# Design review: a minibinder against a bacterial CsoR family transcriptional regulator

Target sequence: MEDNEYICHIDSAHHDDKFKKEMKNRLNRIEGQVRGINRMIQEDIYCDDILNQMAAIQSALISAGEILLEAHIKSCIVEQIKHGKVEAVDELMQTIKKMIR

Starting binder, 94 residues: DEFPTFEEFEEELEEFERELREHPEEYEGSAEAELELTIAKSGYKMGRRLMRIAKRAFEESGQEKAEEEFLEELERKIANLLFEKFGILKKLKQ

Predicted structure:
């Protein structure tokens, strides 16, 4: 019944609100950087400069994903292990497999 | 024993890098081999980074026994994933 992210949350609104604000700020910045790539292409900016900017966007998104992964482990995976859910490793591996792509 | 480790994967990368430097003529496309090595190194670094995040999260949770078993299994599975996706010596020596 409960492969739902909301069922695995966590926790009180206090933690969620602070976390949500930080993630929103990071993702809004990344969104702006992606829009910037589109403008650089339209303005015929040297491709190496565009690729460097893309690398920066990739790093920023990886960093946001790491924050989310750490929060997920602290709140959901630990709880699953406490209750003997052997699926916790396989669930985390599904996520990690996508991140190591 | 049957499951690889991060150290074994790193040793494979170092061995391949050495072979590519010392015997480039044994590889059909040394540029392609260098690219594959670069990709494998990137995957290794990400796997190490994700493992560090998991260890840190569990250390902050204070769970000792279940944490150790979980982390050991996770580490084996991540290392196995690296060999599956980026195992250079098995692919290039065939």
């Amino acid at each position: 019944m409960e492969d739902n992210e909301y069922i695995c949350h966590i926790d009180s609104a206090h933690h969620d609100d602070k976390f949500k604000k930080e993630m929103k700020n990071r993702l809004n910045r990344i969104e702006g950087q992606v829009r910037g790539i589109n403008r650089m292409i339209q303005e015929d900016i040297y491709c190496d400069d565009i690729l460097n900017q893309m690398a920066a966007i990739q790093s920023a998104l990886i960093s946001a994903g790491e924050i989310l992964l750490e929060a997920h482990i602290k709140s959901c995976i630990v709880e699953q292990i406490k209750h003997g859910k052997v699926e916790a490793v396989d669930e985390l591996m599904q996520t990690i497999k996508k991140m190591i792509r | 024993d049957e499951f690889p480790t991060f150290e074994e994967f790193e040793e494979e990368l170092e061995e391949f890098e050495r072979e590519l430097r010392e015997h480039p003529e044994e590889y059909e496309g040394s540029a392609e081999a260098e690219l594959e090595l670069t990709i494998a190194k990137s995957g290794y670094k990400m796997g190490r980074r994700l493992m560090r995040i998991a260890k840190r999260a569990f250390e902050e949770s204070g769970q000792e026994k279940a944490e150790e078993e979980f982390l050991e299994e996770l580490e084996r599975k991540i290392a196995n994933l690296l060999f599956e996706k980026f195992g250079i010596l098995k692919k290039l020596k065939q």

The site is a largely helical surface of the regulator, running from Ile62 to Arg101. It combines hydrophobic side chains, including Ile73, Val78, Ile81, Met93, Ile96 and Ile100, with charged ones such as Glu66, Glu70 and Lys74. The starting binder meets it mainly through its second and third helices.

All structures and binding effects here are computed rather than measured, and may be mistaken. Every mutation is made in the binder, and each mutant is compared with the current lead, initially the starting design.

## 1. Histidine in place of Phe58

The mutant with histidine in place of Phe58 is predicted to bind less strongly. In the lead, this helix 2 phenylalanine rests against the target's Ile73, Val78 and Ile81. The mutant cannot be placed reliably, so its contacts are unknown, but a more polar ring plausibly suits this hydrophobic patch less well.

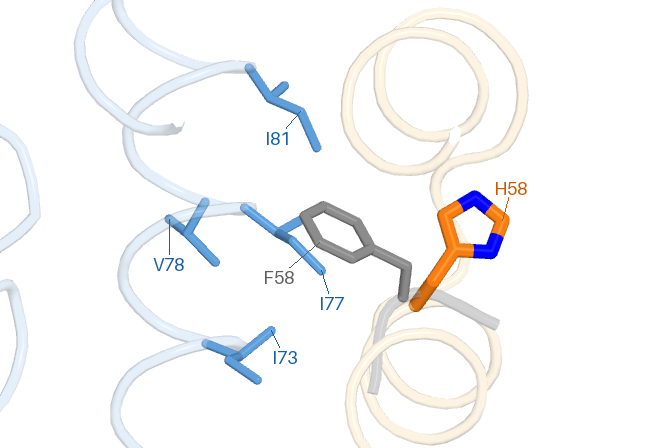
Histidine (orange) in place of Phe58 (gray), with target residues Ile73, Ile77, Val78 and Ile81 in blue. Each close-up shows one of several predicted models, with close polar atoms joined by dashes; the text counts only contacts that most of the models share.

## 2. Mutations at Glu73, Leu82 and Phe86

This mutant has alanine in place of both Glu73 and Leu82, and tryptophan in place of Phe86. Predicted verdict: a large loss. On helix 3, Glu73 originally meets the target's Val89 and Leu82 grazes its Ile100, which the binder's loop residue Phe86 also contacts. No dependable arrangement emerges for the mutant, and the effects of trimming the helix and enlarging the loop residue cannot be separated.

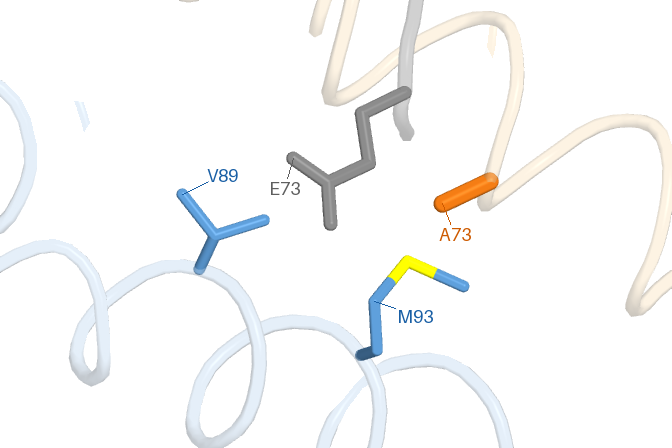
Alanine in place of Glu73, with target Val89 and Met93.

## 3. Mutations at Glu73, Lys77 and Phe86

Introduce glutamine in place of Glu73, arginine in place of Lys77 and methionine in place of Phe86, and predicted binding hardly shifts. On helix 3, arginine preserves lysine's salt bridge to target Asp90 and its packing against target Val89 and Met93. Gln73 only brushes that valine. Met86 gives up target Ile100, which binder Lys85 picks up, while binder Arg49 stops packing against target Glu66. The lead is unchanged.

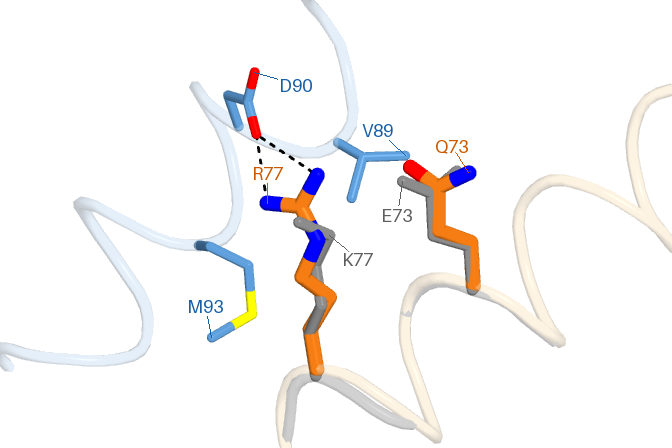
Arginine in place of Lys77 and glutamine in place of Glu73, with target Val89, Asp90 and Met93.

## 4. Mutations at Glu60, Gln63 and Ala66

With alanine in place of Glu60, tyrosine in place of Gln63 and asparagine in place of Ala66, binding is expected to strengthen. On helix 2, Ala60 still touches target Lys74. It forfeits glutamate's salt bridge to that lysine but removes a negative charge near target Glu70.

In the loop, Gln63 meets only target Lys82, whereas tyrosine also reaches the target's Val78 and Ile81. Asn66, like alanine, just skims that isoleucine, and binder Ala57 gains contact with target Glu70. Less repulsion and broader packing could both help, though no mutation is isolated. All three are carried forward in the new lead.

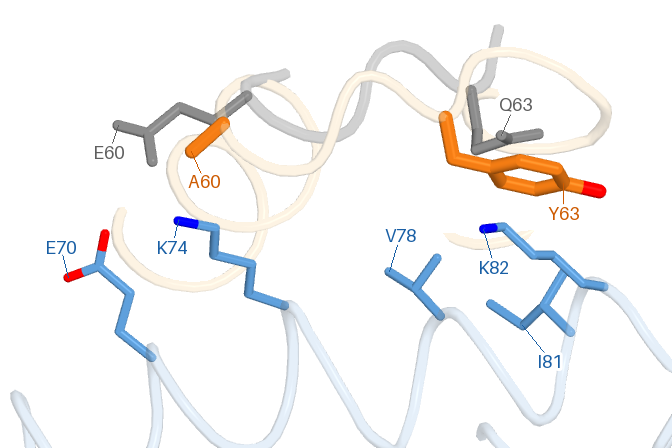
Tyrosine in place of Gln63 and alanine in place of Glu60, with target Glu70, Lys74, Val78, Ile81 and Lys82.

## 5. Mutations at Leu50 and Arg56

With methionine in place of Leu50 and proline in place of Arg56, the modelled complex is far weaker. Methionine keeps leucine's contacts with target Ile96 and Met99 but not Ile100. Proline loses arginine's packing and salt bridge with target Glu70, and binder Ala57, Ala60 and Tyr63 also shed contacts. Proline lacks the backbone hydrogen a helix relies on and may distort helix 2, although methionine could share the blame.

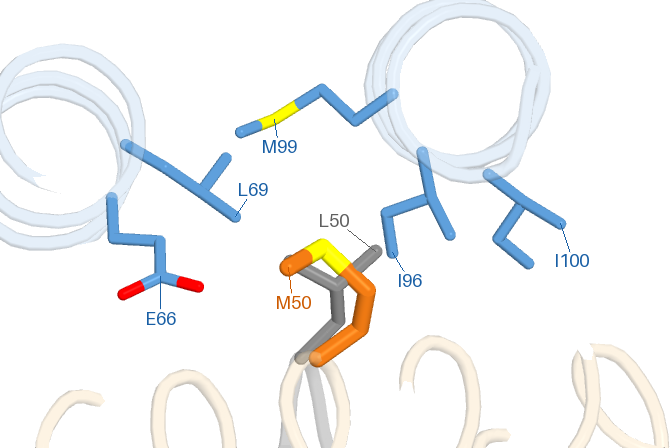
Methionine in place of Leu50, with target Glu66, Leu69, Ile96, Met99 and Ile100.

## 6. Glutamate in place of Arg56

With glutamate in place of Arg56, the predicted interaction suffers. The salt bridge to target Glu70 disappears, and the new side chain finds no lasting partner. Binder Ala57 and Ala60 also lose touch with target Glu70 and Lys74, respectively. This single mutation suggests that a positive charge suits the position facing target Glu70 better than a negative one.

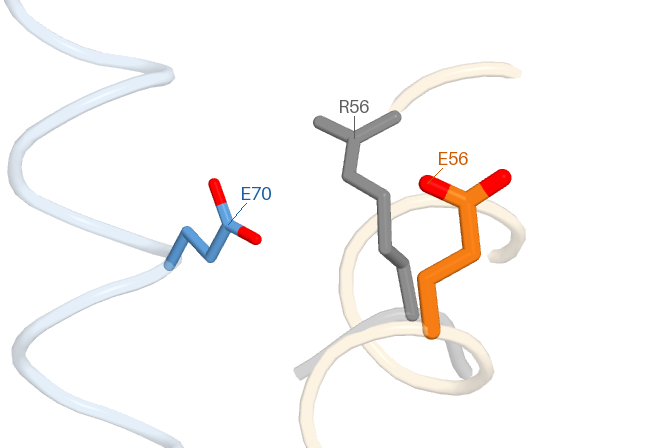
Glutamate in place of Arg56, with target Glu70.

## 7. Mutations at Ile53 and Lys85

The mutant with glutamate in place of both Ile53 and Lys85 is predicted to bind much less strongly. Ile53, on helix 2, lies against the target's Glu66 and Glu70, while Lys85, on helix 3, only grazes its Lys97 and Ile100. The mutant's placement is uncertain. An acid beside those target glutamates would probably be repelled, but the mutation at 85 may also contribute.

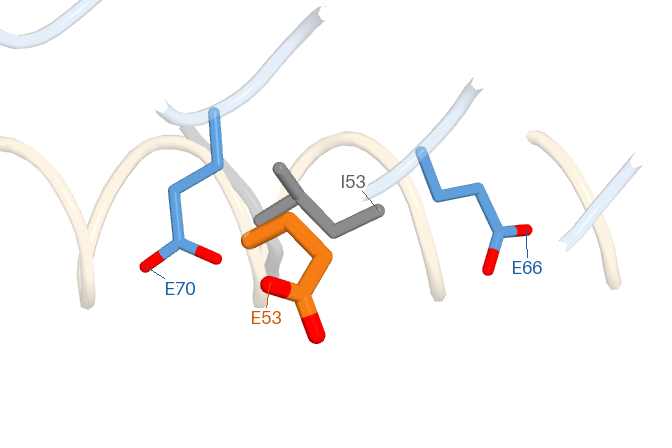
Glutamate in place of Ile53, overlaid on the lead's pose, with target Glu66 and Glu70.

## 8. Asparagine in place of Tyr63

Here the loop has asparagine in place of Tyr63. Computed verdict: neutral. Asparagine retains contact with target Val78 and Lys82 but lets go of target Ile81. Meanwhile, binder Asn66 forms a hydrogen bond to that isoleucine's backbone, and binder Lys85 settles against target Ile100. Either these gains compensate or the aromatic ring matters little. The lead keeps tyrosine.

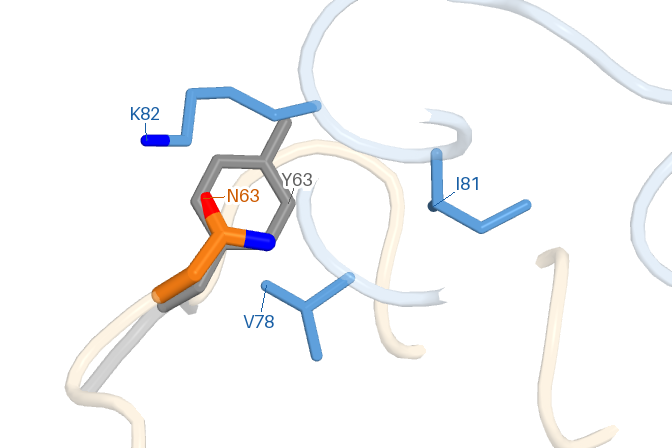
Asparagine in place of Tyr63, with target Val78, Ile81 and Lys82.

## 9. Mutations at Ala57, Ile78 and Leu81

Put phenylalanine in place of Ala57, tyrosine in place of Ile78 and methionine in place of Leu81, and you get a steep decline in predicted binding. In the lead, Ala57 on helix 2 sits against target Glu70, Ile73 and Lys74. On helix 3, Ile78 and Leu81 together cover target Met93, Ile96, Lys97 and Ile100. The added rings may overcrowd a close fit, but there is no trustworthy bound structure to confirm this.

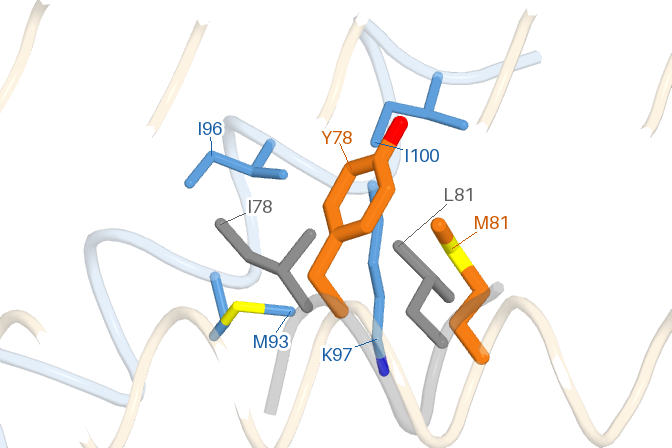
Methionine in place of Leu81 and tyrosine in place of Ile78, overlaid on the lead's pose, with target Met93, Ile96, Lys97 and Ile100.

## 10. Mutations at Leu50, Arg56 and Lys85

With glutamate in place of Leu50, lysine in place of Arg56 and leucine in place of Lys85, binding is expected to weaken sharply. Lys56 preserves the salt bridge to target Glu70, and Leu85 remains peripheral. Glu50 is therefore the likeliest cause: it loses target Ile100 and sets a charge against the target's hydrophobic Ile96 and Met99, near its acidic Glu66. Binder Ala60 and Phe70 lose contacts too.

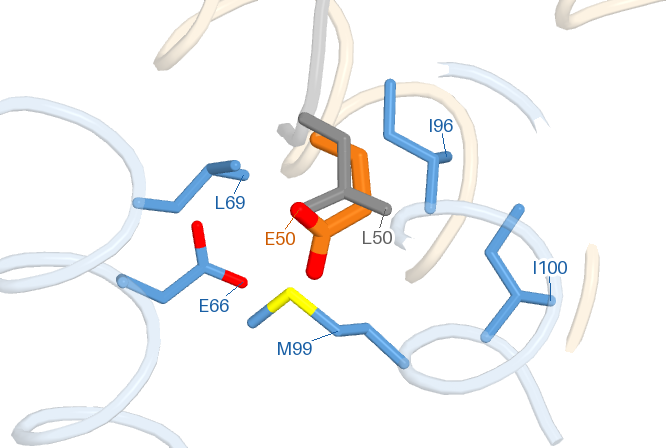
Glutamate in place of Leu50, with target Glu66, Leu69, Ile96, Met99 and Ile100.

## 11. Mutations at Leu50 and Ala60

When tyrosine is introduced in place of both Leu50 and Ala60, the computed complex is much weaker. Tyr50 keeps leucine's partners and adds target Glu66 and Leu69, while Tyr60 still meets target Lys74. However, binder Ala57 parts from target Glu70 and Lys74, and binder Tyr63 from target Val78. The extra bulk may prop helix 2 away from the surface, gaining local contact at the expense of overall fit.

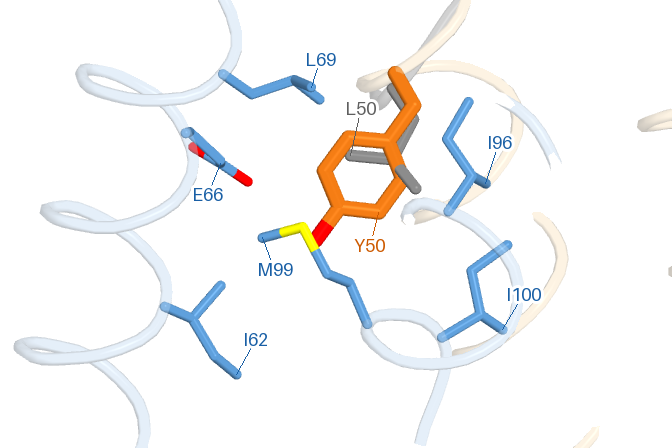
Tyrosine in place of Leu50, with target Ile62, Glu66, Leu69, Ile96, Met99 and Ile100.

## 12. Mutations at Arg56, Ser61 and Phe70

With glutamate in place of both Arg56 and Phe70, and asparagine in place of Ser61, the modelled interaction suffers badly. In the lead, Phe70 on helix 3 nestles among target Ile77, Ile81, Ala88, Val89 and Leu92, and Ser61 on helix 2 touches target Lys74 and Val78. The mutant has no reliable placement. Glu56 is already unfavorable alone, and a charge in that hydrophobic cluster probably compounds the loss. The part played by Asn61 is unknown.

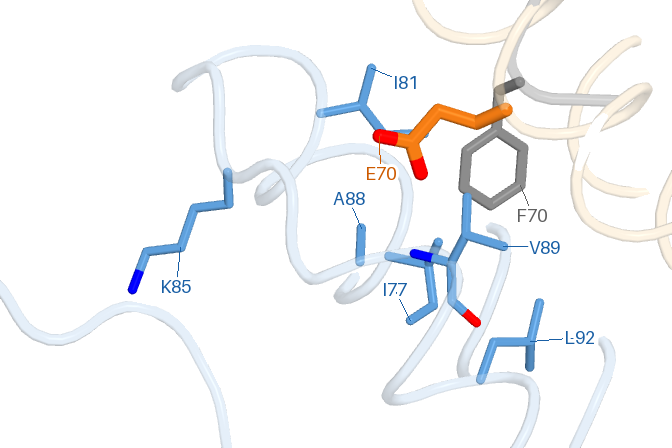
Glutamate in place of Phe70, overlaid on the lead's pose, with target Ile77, Ile81, Lys85, Ala88, Val89 and Leu92.

## 13. Arginine in place of Ala60

The mutant with arginine in place of Ala60 is predicted to bind about as strongly as the current lead. Arginine stays against target Lys74 and adds a salt bridge to target Glu70, but binder Ser61 loses target Val78. The bridge may add little because binder Arg56 already pairs with that glutamate. Alanine stays.

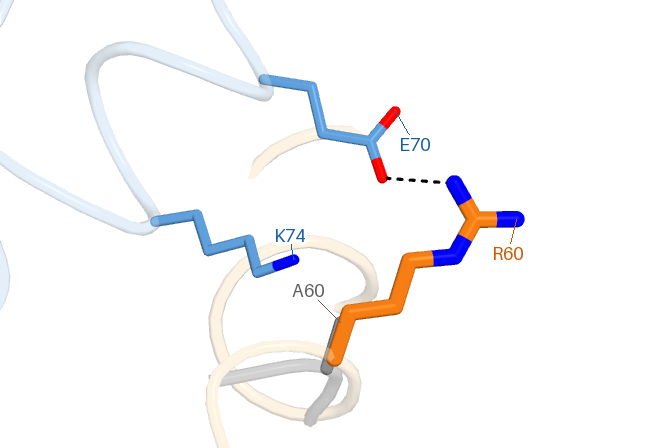
Arginine in place of Ala60, with target Glu70 and Lys74.

## 14. Mutations at Leu50 and Ile78

This mutant carries proline in place of Leu50 and phenylalanine in place of Ile78. Predicted verdict: a heavy loss. Both original residues touch target Ile96, with Leu50 also reaching target Met99 and Ile100, and Ile78 reaching target Met93. The new contacts cannot be assigned with confidence. A disrupted helix 2, crowding by the ring on helix 3, or both could be responsible.

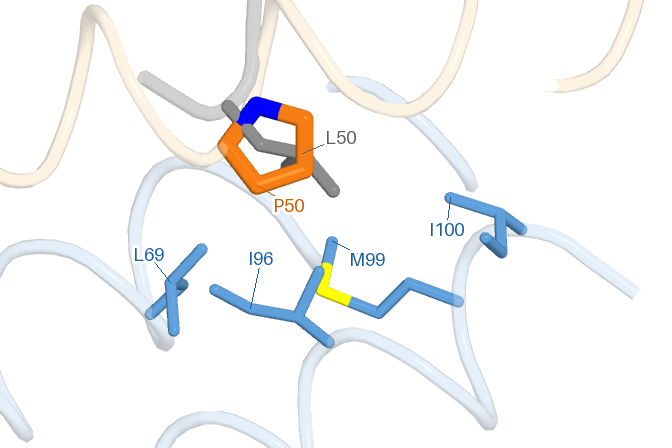
Proline in place of Leu50, with target Leu69, Ile96, Met99 and Ile100.

## 15. Glutamine in place of Ile39

Introduce glutamine in place of Ile39 and the result is an improvement in predicted binding. Neither side chain makes lasting contact with the target from this helix 2 position, so the contacts do not explain the gain. An effect on the binder's own fold is possible. This mutant becomes the current lead.

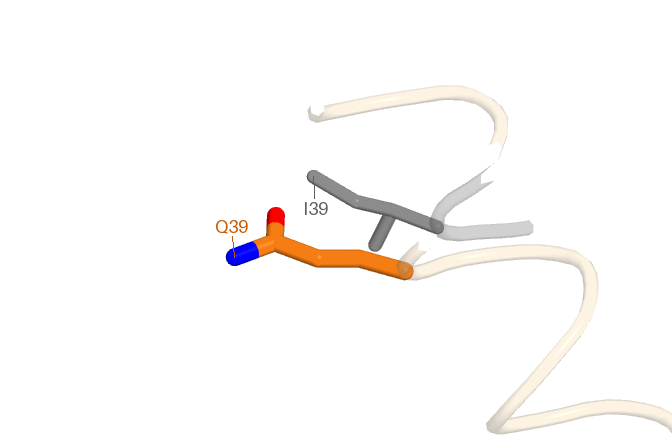
Glutamine in place of Ile39, with no target residue near enough to draw.

## 16. Mutations at Gly47 and Met51

With alanine in place of Gly47 and glutamine in place of Met51, both on helix 2, binding is expected to strengthen. Alanine rests against target Ile100, which glycine only skims, while position 51 has no consistent target partner before or after. Binder Phe58 gains target Ile77 and Leu92, and binder Leu81 gains target Ile96. In exchange, binder Leu50, Arg56 and Ala57 lose packing against target Ile100, Glu70 and Lys74, respectively.

Alanine may fill a small gap and steady the helix, but its effect cannot be separated from glutamine's. Both mutations are kept.

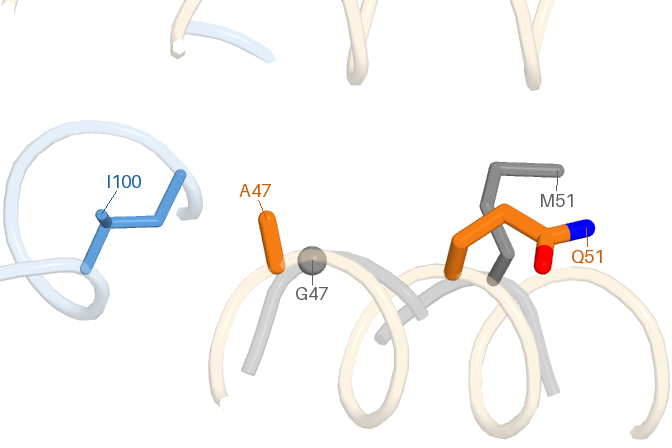
Alanine in place of Gly47 and glutamine in place of Met51, with target Ile100.

## The resulting design

Mutant 16 is the best overall: DEFPTFEEFEEELEEFERELREHPEEYEGSAEAELELTQAKSGYKMARRLQRIAKRAFEASGYEKNEEEFLEELERKIANLLFEKFGILKKLKQ

It carries Gln39, Ala47, Gln51, Ala60, Tyr63 and Asn66. It is predicted to bind far better than the starting design, and its interface is modelled with confidence.

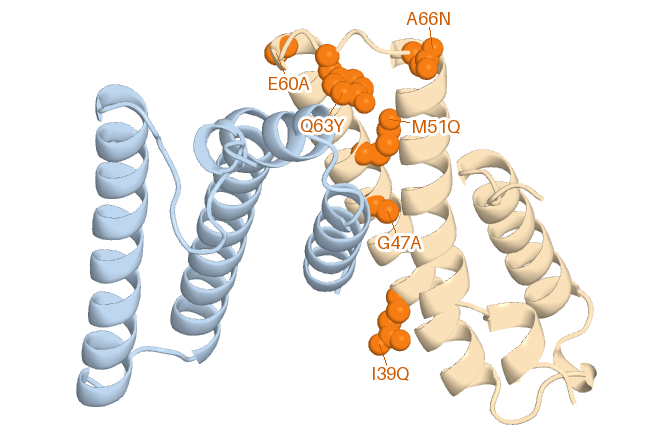
The whole final complex, with the target pale blue, the binder pale orange and side chains that differ from the start as orange spheres.

## What this target wants from a binder

The predictions favor a closely fitted hydrophobic face across two helices. Binder Phe58 and Phe70 supply aromatic rings to the patch around target Ile81. Binder Ala47, Leu50, Leu74, Ile78 and Leu81 supply aliphatic side chains to the stretch from target Met93 to Ile100.

They also favor complementary charges alongside that face. Binder Arg49 and Arg56 pair with target Glu66 and Glu70, with the binder's uncharged Ile53 and small Ala57 nearby, and binder Glu84 pairs with target Lys97. Of these, only Arg56 is tested alone. There is latitude at binder position 60, which accepts alanine or arginine, and at 63, which accepts tyrosine or asparagine. Gln39 is worth keeping despite its lack of steady target contact.

The predictions disfavor histidine at binder position 58 and glutamate at 56. On the less direct evidence of combined mutations, they also argue against acids at 50, 53 and 70, proline within helix 2, and aromatic bulk at 50, 57 and 78.